The target is prefoldin from a flowering plant (Mesangiospermae), possibly a single domain: MAFTATASSSSGPTNKASAAADPKVGLLRELKSHEIAVDELNHLPSSRAVYQRNGNLFFRMTIQKATAMEQRELDSAKAKLKVLDASS

The starting binder is a nanobody of 114 residues: QVQLVESGGGLVQAEGSLRLSCLVSGDNFSYGSVGWYRQAPGKQREFVARILTHNFIIYADSVRGRFTISKDNSKKTLYLQMGSLQPEDTAVYYCRLGYYGSYWGQGTQVTVSS

Predicted starting complex, target first:
């Protein structure tokens, strides 16, 4: 398959088919998802409520708390990516 | 390519309810921001509700308490349960996936009669 055979071992971003076979692809997706969340939270009014669903319950929190949580996850993903790049 | 297909729109009486669905093709559903927007005639498209990572949920003030957004990752489907509908809710409702840009559906018409 062109997706798996001819891409170089370096990250060709559009032709990687399997995140499990390339842990960097999965980590880049995780990093991007947290970047998206932080960006969207930063573009909301600071008074806007954020709800987090856990089962049948919804917990209200501030934009600031939700942003801090997403920023922590983003920083963790960046740290993992830095480790992968250093070991390559 | 990512495709988004909305369904469930229609004509409903004021104070009534509708449930919208959006089927998202592709693998990015679980990693992106997913949400509903609406556009009434002569108005700009406006935010309605959004789910981010960690199931963080945000509503526009005008719909908070009346609409509920949810998703099912296994079915790659986003939902909007709309209750206590008013004529002001009349609009074309669009599903959006935010992941390396914006992907939009073609929209589904919701018309609320008084």
């Amino acid at each position: 398959m062109a997706f798996t055979a001819t891409a170089s071992s370096s990250s060709g971003p559009t032709n990687k088919a399997s995140a499990a076979a390339d842990p960097k692809v999965g980590l880049l997706r995780e990093l991007k998802s947290h970047e998206i969340a932080v960006d969207e939270l930063n573009h909301l009014p600071s008074s806007r409520a954020v709800y987090q669903r856990n089962g049948n319950l919804f917990f209200r929190m501030t934009i600031q708390k939700a942003t801090a949580m997403e920023q922590r996850e983003l920083d963790s993903a960046k740290a993992k990516l830095k480790v992968l790049d250093a070991s390559s | 390519q990512v495709q988004l297909v909305e369904s469930g729109g229609g004509l409903v009486q004021a104070e009534g309810s509708l449930r919208l669905s959006c089927l998202v093709s592709g693998d990015n559903f679980s990693y992106g921001s997913v949400g509903w927007y609406r556009q009434a005639p002569g108005k700009q498209r406006e935010f309605v509700a959004r789910i981010l990572t960690h199931n963080f949920i945000i509503y526009a003030d005008s719909v908070r308490g009346r609409f509920t957004i949810s998703k099912d990752n296994s079915k790659k489907t986003l939902y909007l349960q709309m209750g206590s509908l008013q004529p002001e809710d009349t609009a074309v409702y669009y599903c959006r996936l935010g992941y390396y840009g914006s992907y939009w559906g073609q929209g589904t018409q919701v018309t609320v009669s008084s």

The site combines a helical face of the target, including R29, K32, S33, E40 and E70, with a strand running from V50 to R53. The binder's CDR2 lies along that strand, while CDR1 and CDR3 meet the helical face. Numbering is sequential along each chain, with no antibody scheme. Every structure and binding outcome here is a computer prediction, untested by experiment.

Each step makes swaps in the binder and is compared with the parent sequence, the best design so far.

Is Y31W+S33K+L52Q+Y99E an upgrade? Binder Y31 rests on target R29, binder S33 hydrogen-bonds to target E40, L52 covers target A37, E40 and L41, and Y99 meets target K32 and I36. No, it is a large predicted downgrade. The variant finds no reliable placement, so its contacts cannot be read and no single swap can be blamed.

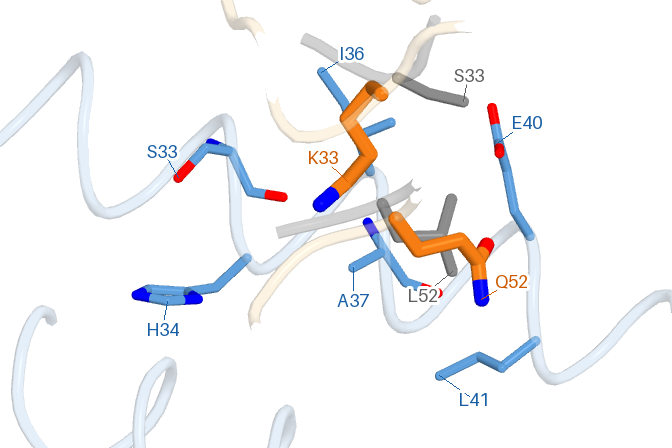
S33K and L52Q, overlaid on the parent's pose near target A37, E40 and L41, with old side chains gray, new ones orange and target residues blue. The close-ups each come from a single predicted structure, whose polar contacts are dashed; some don't hold up in repeat predictions, and the text doesn't count them.

Does N28D+Y31T+R50Y improve, impair or maintain binding? Binder N28 grazes target R29, Y31 leans on it, and R50 forms a salt bridge with target E40. It likely impairs binding. D28 pairs with target R29 and T31 makes a backbone hydrogen bond to target S33, but Y50 only rests against E40. The new charge pair may not repay the lost bridge and ring.

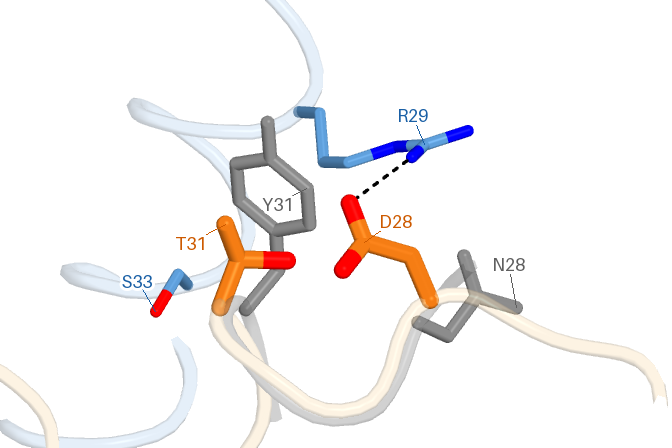
Y31T and N28D beside target R29 and S33.

Would I57L make the binder stick better? Binder I57 pairs its backbone with target Y51 and packs against Y51 and F58. Yes, predicted binding improves, and this becomes the parent sequence. L57 keeps those contacts, and binder I58 now reaches target V50. Moving the side-chain branch away from the backbone may let the strands settle together more comfortably.

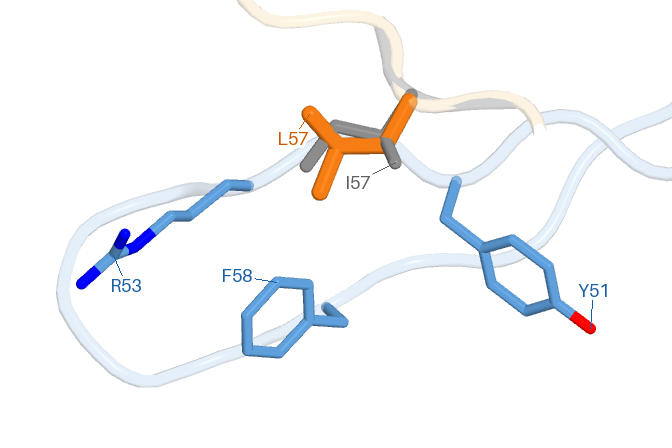
I57L beside target Y51, R53 and F58.

Is F56L an upgrade? Binder F56 fills a largely nonpolar patch formed by target V50, Q52, M61, A66, M69 and E70. No, the prediction is a downgrade. L56 loses M61, A66 and M69, and binder T53 loses its hydrogen bond to target E70. In this setting, the smaller side chain seems to underfill the patch.

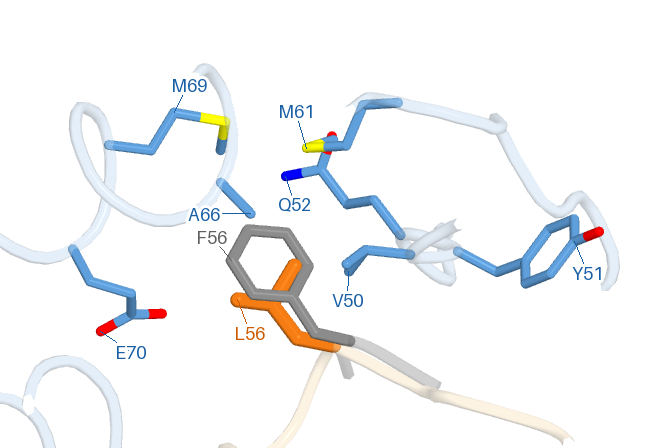
F56L among target V50, Q52, M61, A66, M69 and E70.

What does N28I+L52F+T53S+L57I do to binding? Binder N28 has no steady partner, L52 covers target A37, E40 and L41, T53 touches target S33 and bonds to E70, and L57 lies on target Y51 and F58. It likely maintains binding, and the parent stays. F52 and I57 keep the same partners, while S53 bonds to target H34 and E70. Gains and losses may cancel.

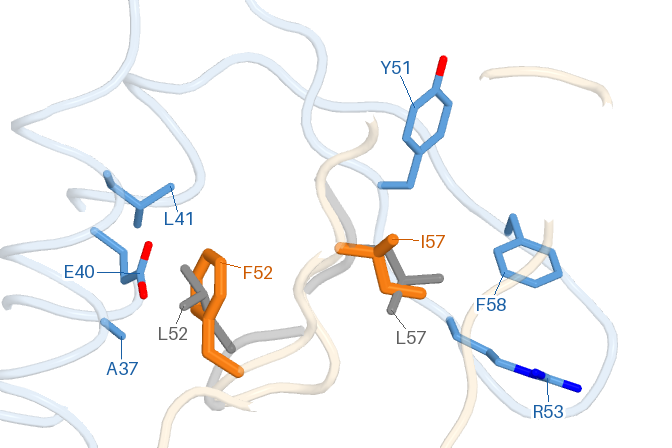
L57I and L52F near target A37, E40, L41, Y51 and F58.

Does N55G tighten the hold? Binder N55 makes a backbone-to-backbone hydrogen bond with target R53. No, predicted binding gets worse. G55 only skims the strand, and binder T53 and H54 lose their bonds to target E70 and Q52, respectively. Glycine's flexibility probably loosens the turn that positions them.

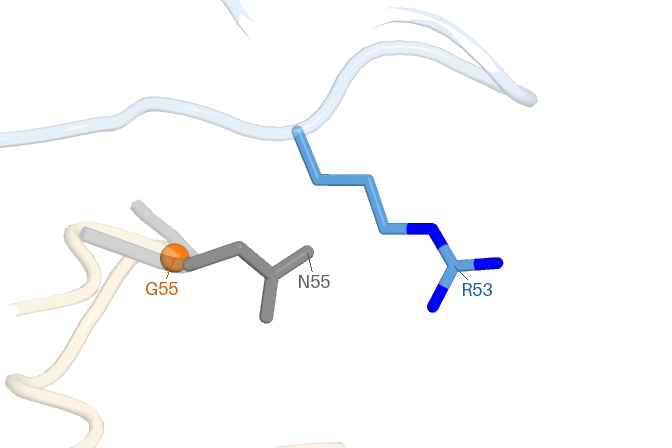
N55G beside target R53.

Is Y31T+S33R+F56S+G98W an upgrade? Binder Y31 meets target R29, binder S33 bonds to target E40, F56 fills the patch around target M61, and G98 brushes target I36. No, it is a steep predicted downgrade, with no dependable pose. Removing two rings while adding bulk at two small positions could be too disruptive.

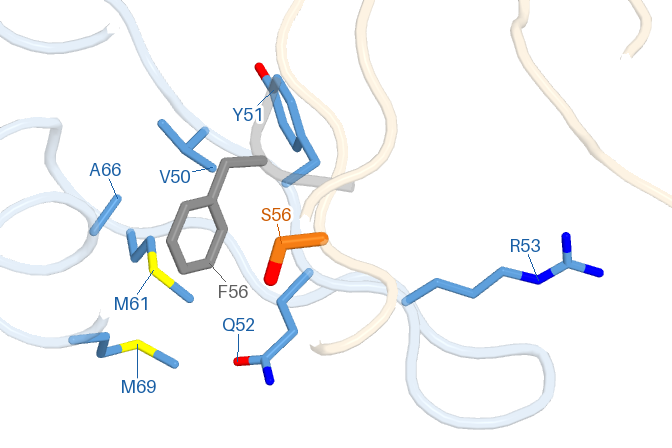
F56S near target V50, Q52, M61, A66 and M69.

How does R50Y+T53K+F56W+Y100D affect binding? Binder R50 bridges to target E40, T53 bonds to target E70, F56 occupies its patch, and Y100 rests on target K32. It likely impairs binding. W56 keeps the patch and adds a bond to E70, but Y50 cannot form the salt bridge, and K53 and D100 hardly reach the target. Binder H54 also loses its hold, so the scattered losses seem to dominate.

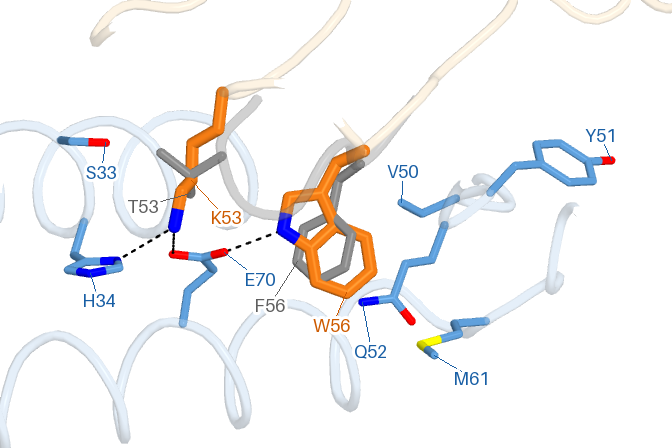
F56W and T53K near target S33, H34, V50, Q52, M61 and E70.

Would H54E+L57F+Y59F help the binder stick? Binder H54 engages target Q52, E70 and E73, while L57 and Y59 both lie against target Y51. No, binding is predicted to worsen. The pose shifts: E54 makes only a backbone bond to target R53, and F57 packs on R53 and F58. Repulsion between E54 and the target's glutamates may contribute.

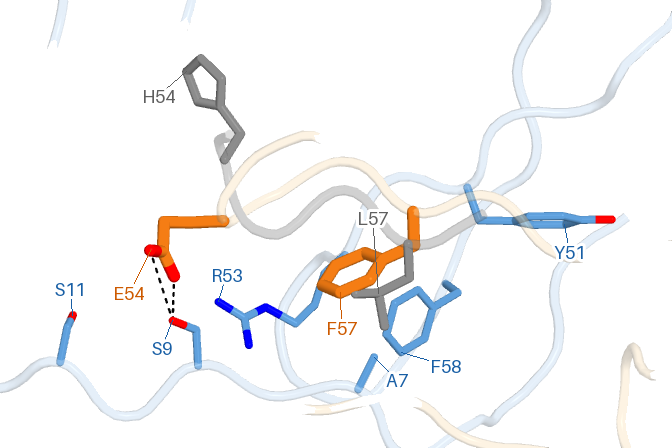
L57F and H54E, with the old binder overlaid on the new pose, near target Y51, R53 and F58.

Is T53S+G98Q+Y99F an upgrade? Binder T53 touches target S33 and bonds to E70, G98 grazes target I36, and Y99 lies on target K32 and I36. Yes, it is a predicted upgrade, and all three swaps enter the parent sequence. S53 keeps the E70 bond, Q98 makes only light contact, and F99 also reaches target R29. Broader packing by that ring may help, though the credit cannot be divided.

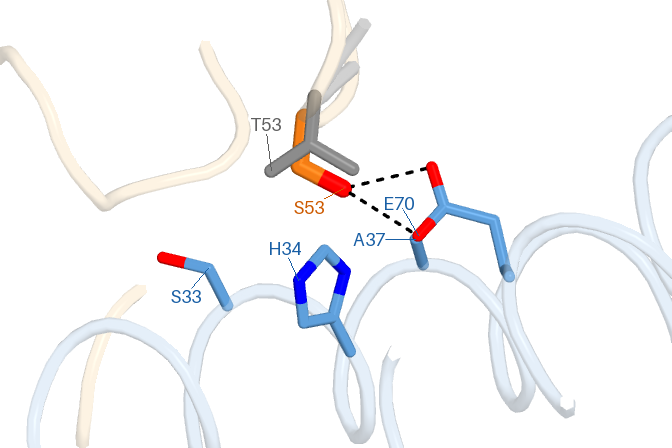
T53S among target S33, H34, A37 and E70.

Is N55G+L57I+Q98S likely to improve, impair or maintain binding? Binder N55 now only skims target Y51 to R53, L57 packs against target Y51 and F58, and Q98 brushes target I36 and E40. It likely impairs binding. I57 stops packing on Y51, and binder S53 and H54 lose their bonds to target E70 and Q52. This echoes N55G alone, suggesting that the turn is again disturbed.

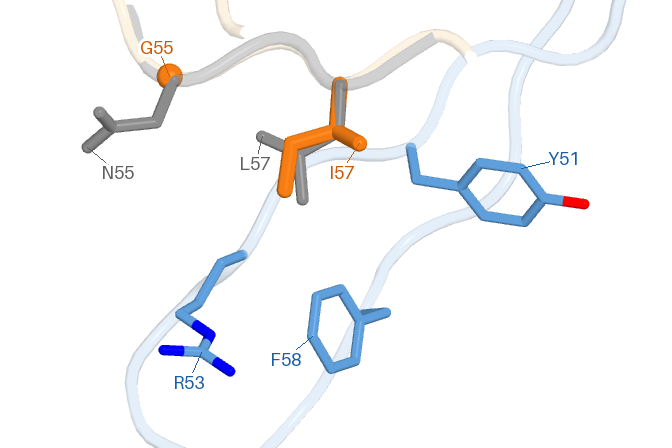
L57I and N55G beside target Y51, R53 and F58.

Does N28E+Y31L+H54S+Y100D give a firmer grip? Binder N28 grazes target R29, Y31 engages target R29, E30 and S33, H54 meets target Q52 and E73, and Y100 rests on target K32. No, the predicted grip is weaker. S54 bonds to target H34 and E70, but L31 loses E30, and neither new acid forms a salt bridge. Giving up three rings probably costs too much packing.

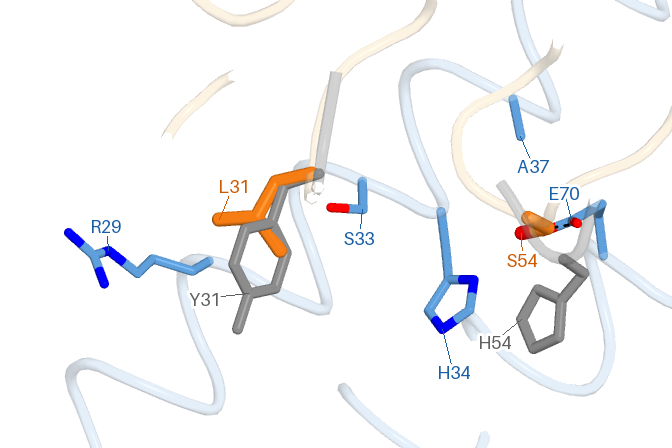
H54S and Y31L, with the old binder overlaid on the new pose, near target R29, S33, H34 and E70.

Is N28I+G32A+V34L+F56L an upgrade? Binder N28 lightly touches target R29, G32 and V34 have no steady target partners, and F56 fills the patch around target M61. Yes, it is a predicted upgrade and the new parent sequence. L56 now keeps target M61 and M69, binder D27 bridges to target R29, and binder H54 reaches M69. I28, A32 and L34 add no direct contact but may reshape CDR1. Since F56L hurt on its own earlier, its effect seems to depend on its surroundings.

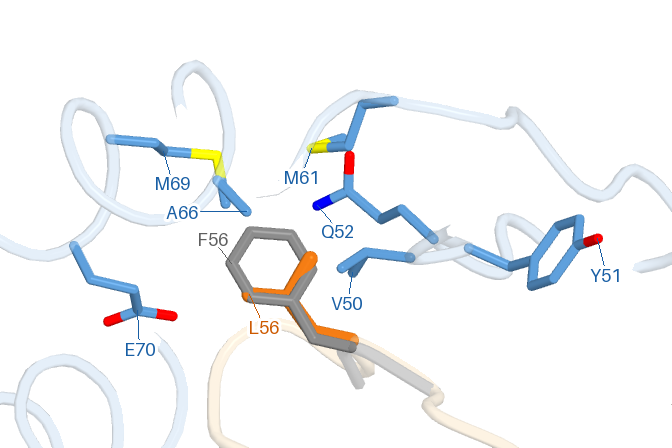
F56L among target V50, Q52, M61, A66, M69 and E70.

What effect does F99D have on binding? Binder F99 lies against target R29 and K32. It likely impairs binding severely. D99 forms a salt bridge with R29, but the ring's packing disappears, as do binder D27's bridge to R29 and binder S33's bond to target E40. Arginine and lysine have long hydrocarbon stems, and covering them appears to matter more here than matching their charge.

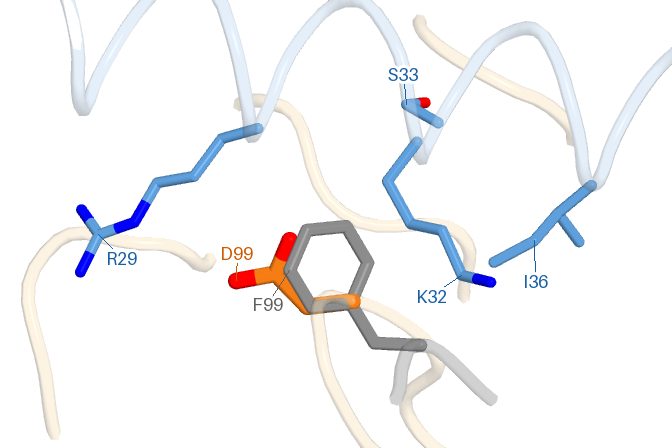
F99D near target R29, K32, S33 and I36.

Would S53R+H54Y+I58L+Q98H stick better? Binder S53 bonds to target E70, H54 engages target Q52, M69, E70 and E73, I58 meets target L44, R48 and V50, and Q98 brushes target I36 and E40. No, modelled binding is worse. H98 packs on I36, but R53 turns to target S33 and H34, Y54 is nearly out of contact, and L58 loses R48. Binder L56 and L57 also lose packing, suggesting that the bulkier turn unseats CDR2.

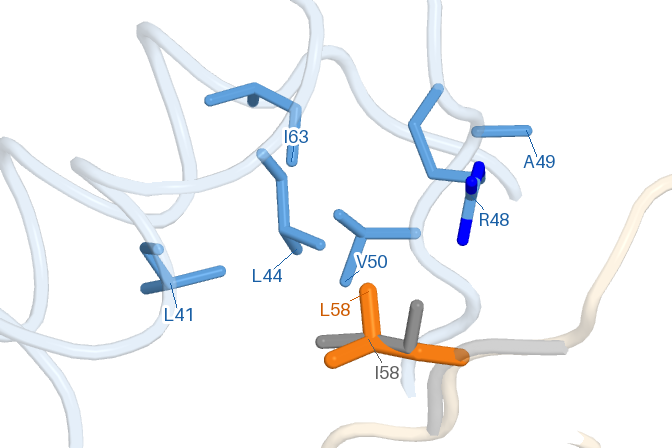
I58L near target L41, L44, R48 and V50.

Is Y31F an upgrade? Binder Y31 packs against target R29 and E30 and makes a backbone hydrogen bond to target S33. No, the prediction is more of a sidegrade, so the parent stays. F31 keeps all of this, which suggests that the hydroxyl is dispensable.

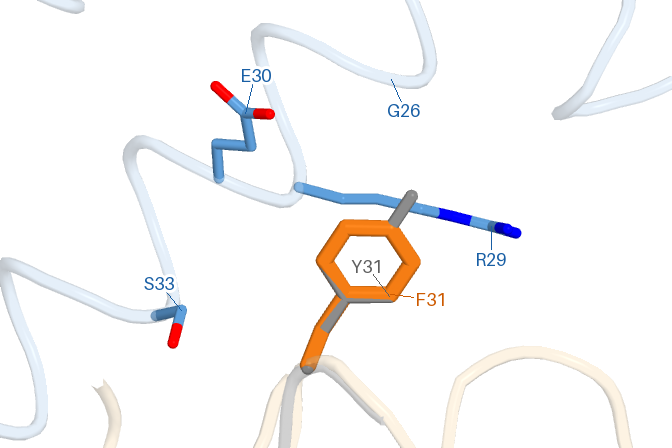
Y31F beside target G26, R29, E30 and S33.

Does I28P+S53A+F99R improve, impair or maintain binding? Binder I28 grazes target R29, S53 bonds to target E70, and F99 covers target R29 and K32. It likely impairs binding by a wide margin. P28 has no steady contact, A53 lacks the hydroxyl for the E70 bond, and R99 scarcely touches the target. Losing the ring and placing a positive charge near two others may both contribute.

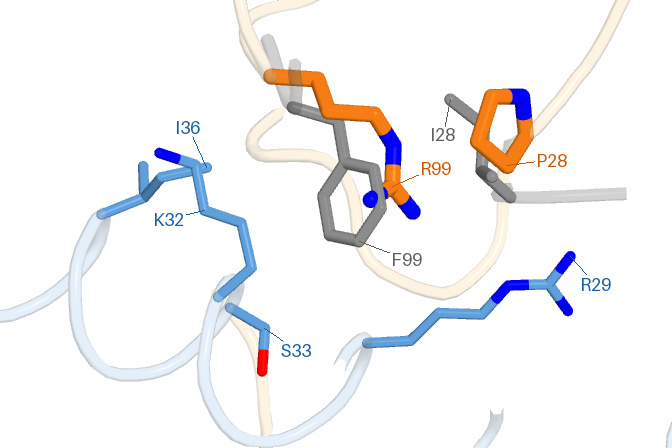
F99R and I28P near target R29, K32, S33 and I36.

Does Y31W make the binder hold on better? Binder Y31 again starts against target R29, E30 and S33. No, predicted binding stays roughly where it was, and the parent is kept. W31 retains R29 and the backbone bond but loses E30. This position seems to accept rings of different sizes.

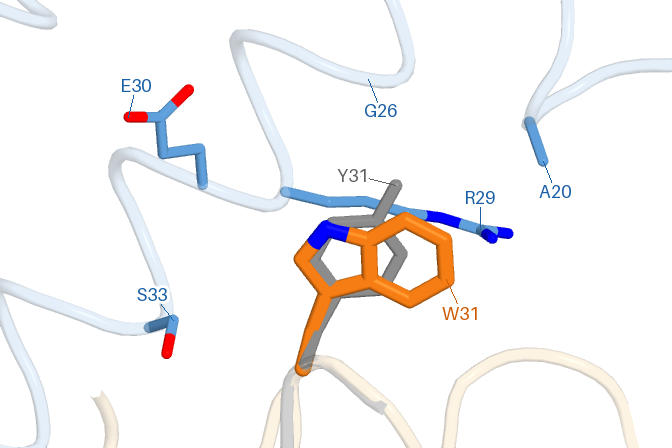
Y31W near target G26, R29, E30 and S33.

Is S53N+Y59S+Y100R an upgrade? Binder S53 bonds to target E70, Y59 lies on target Y51, and Y100 rests on target K32. No, it is a predicted downgrade. N53 bonds to target S33 and H34 instead, S59 and R100 make only glancing contact, and binder R64 stops packing on Y51. The new hydrogen bonds apparently cannot replace what is lost.

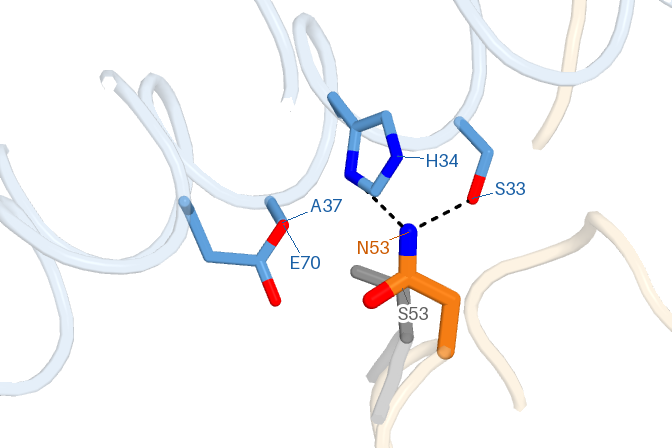
S53N among target S33, H34, A37 and E70.

The best design carries N28I+G32A+V34L+T53S+F56L+I57L+G98Q+Y99F. It is predicted to bind far better than the start, with a confidently modelled interface: QVQLVESGGGLVQAEGSLRLSCLVSGDIFSYASLGWYRQAPGKQREFVARILSHNLLIYADSVRGRFTISKDNSKKTLYLQMGSLQPEDTAVYYCRLQFYGSYWGQGTQVTVSS

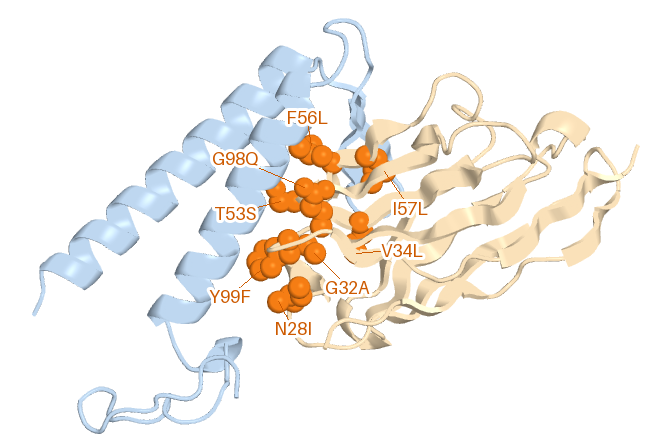
The final complex, with the target pale blue, the binder pale orange and side chains that differ from the start as orange spheres.

For this target, the predictions favor a CDR2 that pairs with the strand and covers the nonpolar surface beside it. That means leucine at binder 57 against target Y51 and F58, supported by binder L52, I58 and Y59. Binder 56 suits a hydrophobic side chain, with leucine succeeding only alongside other swaps. In the turn, they favor a small hydroxyl-bearing residue at 53 and histidine at 54, both facing target E70, with asparagine rather than glycine at 55.

On the helical face, they favor keeping binder S33 and R50 against target E40, and binder D27 against target R29. Aromatic rings at binder 31, 99 and 100 cover the stems of target R29 and K32, and tyrosine, phenylalanine and tryptophan do about equally well at 31.

The predictions argue against charge at binder 99, where every charged variant fared far worse. Long basic residues at 33 or 53 and replacements for R50, H54 or Y100 also appear only in losing designs, though always with other swaps. A new salt bridge is a poor predicted trade when it costs a well-seated ring.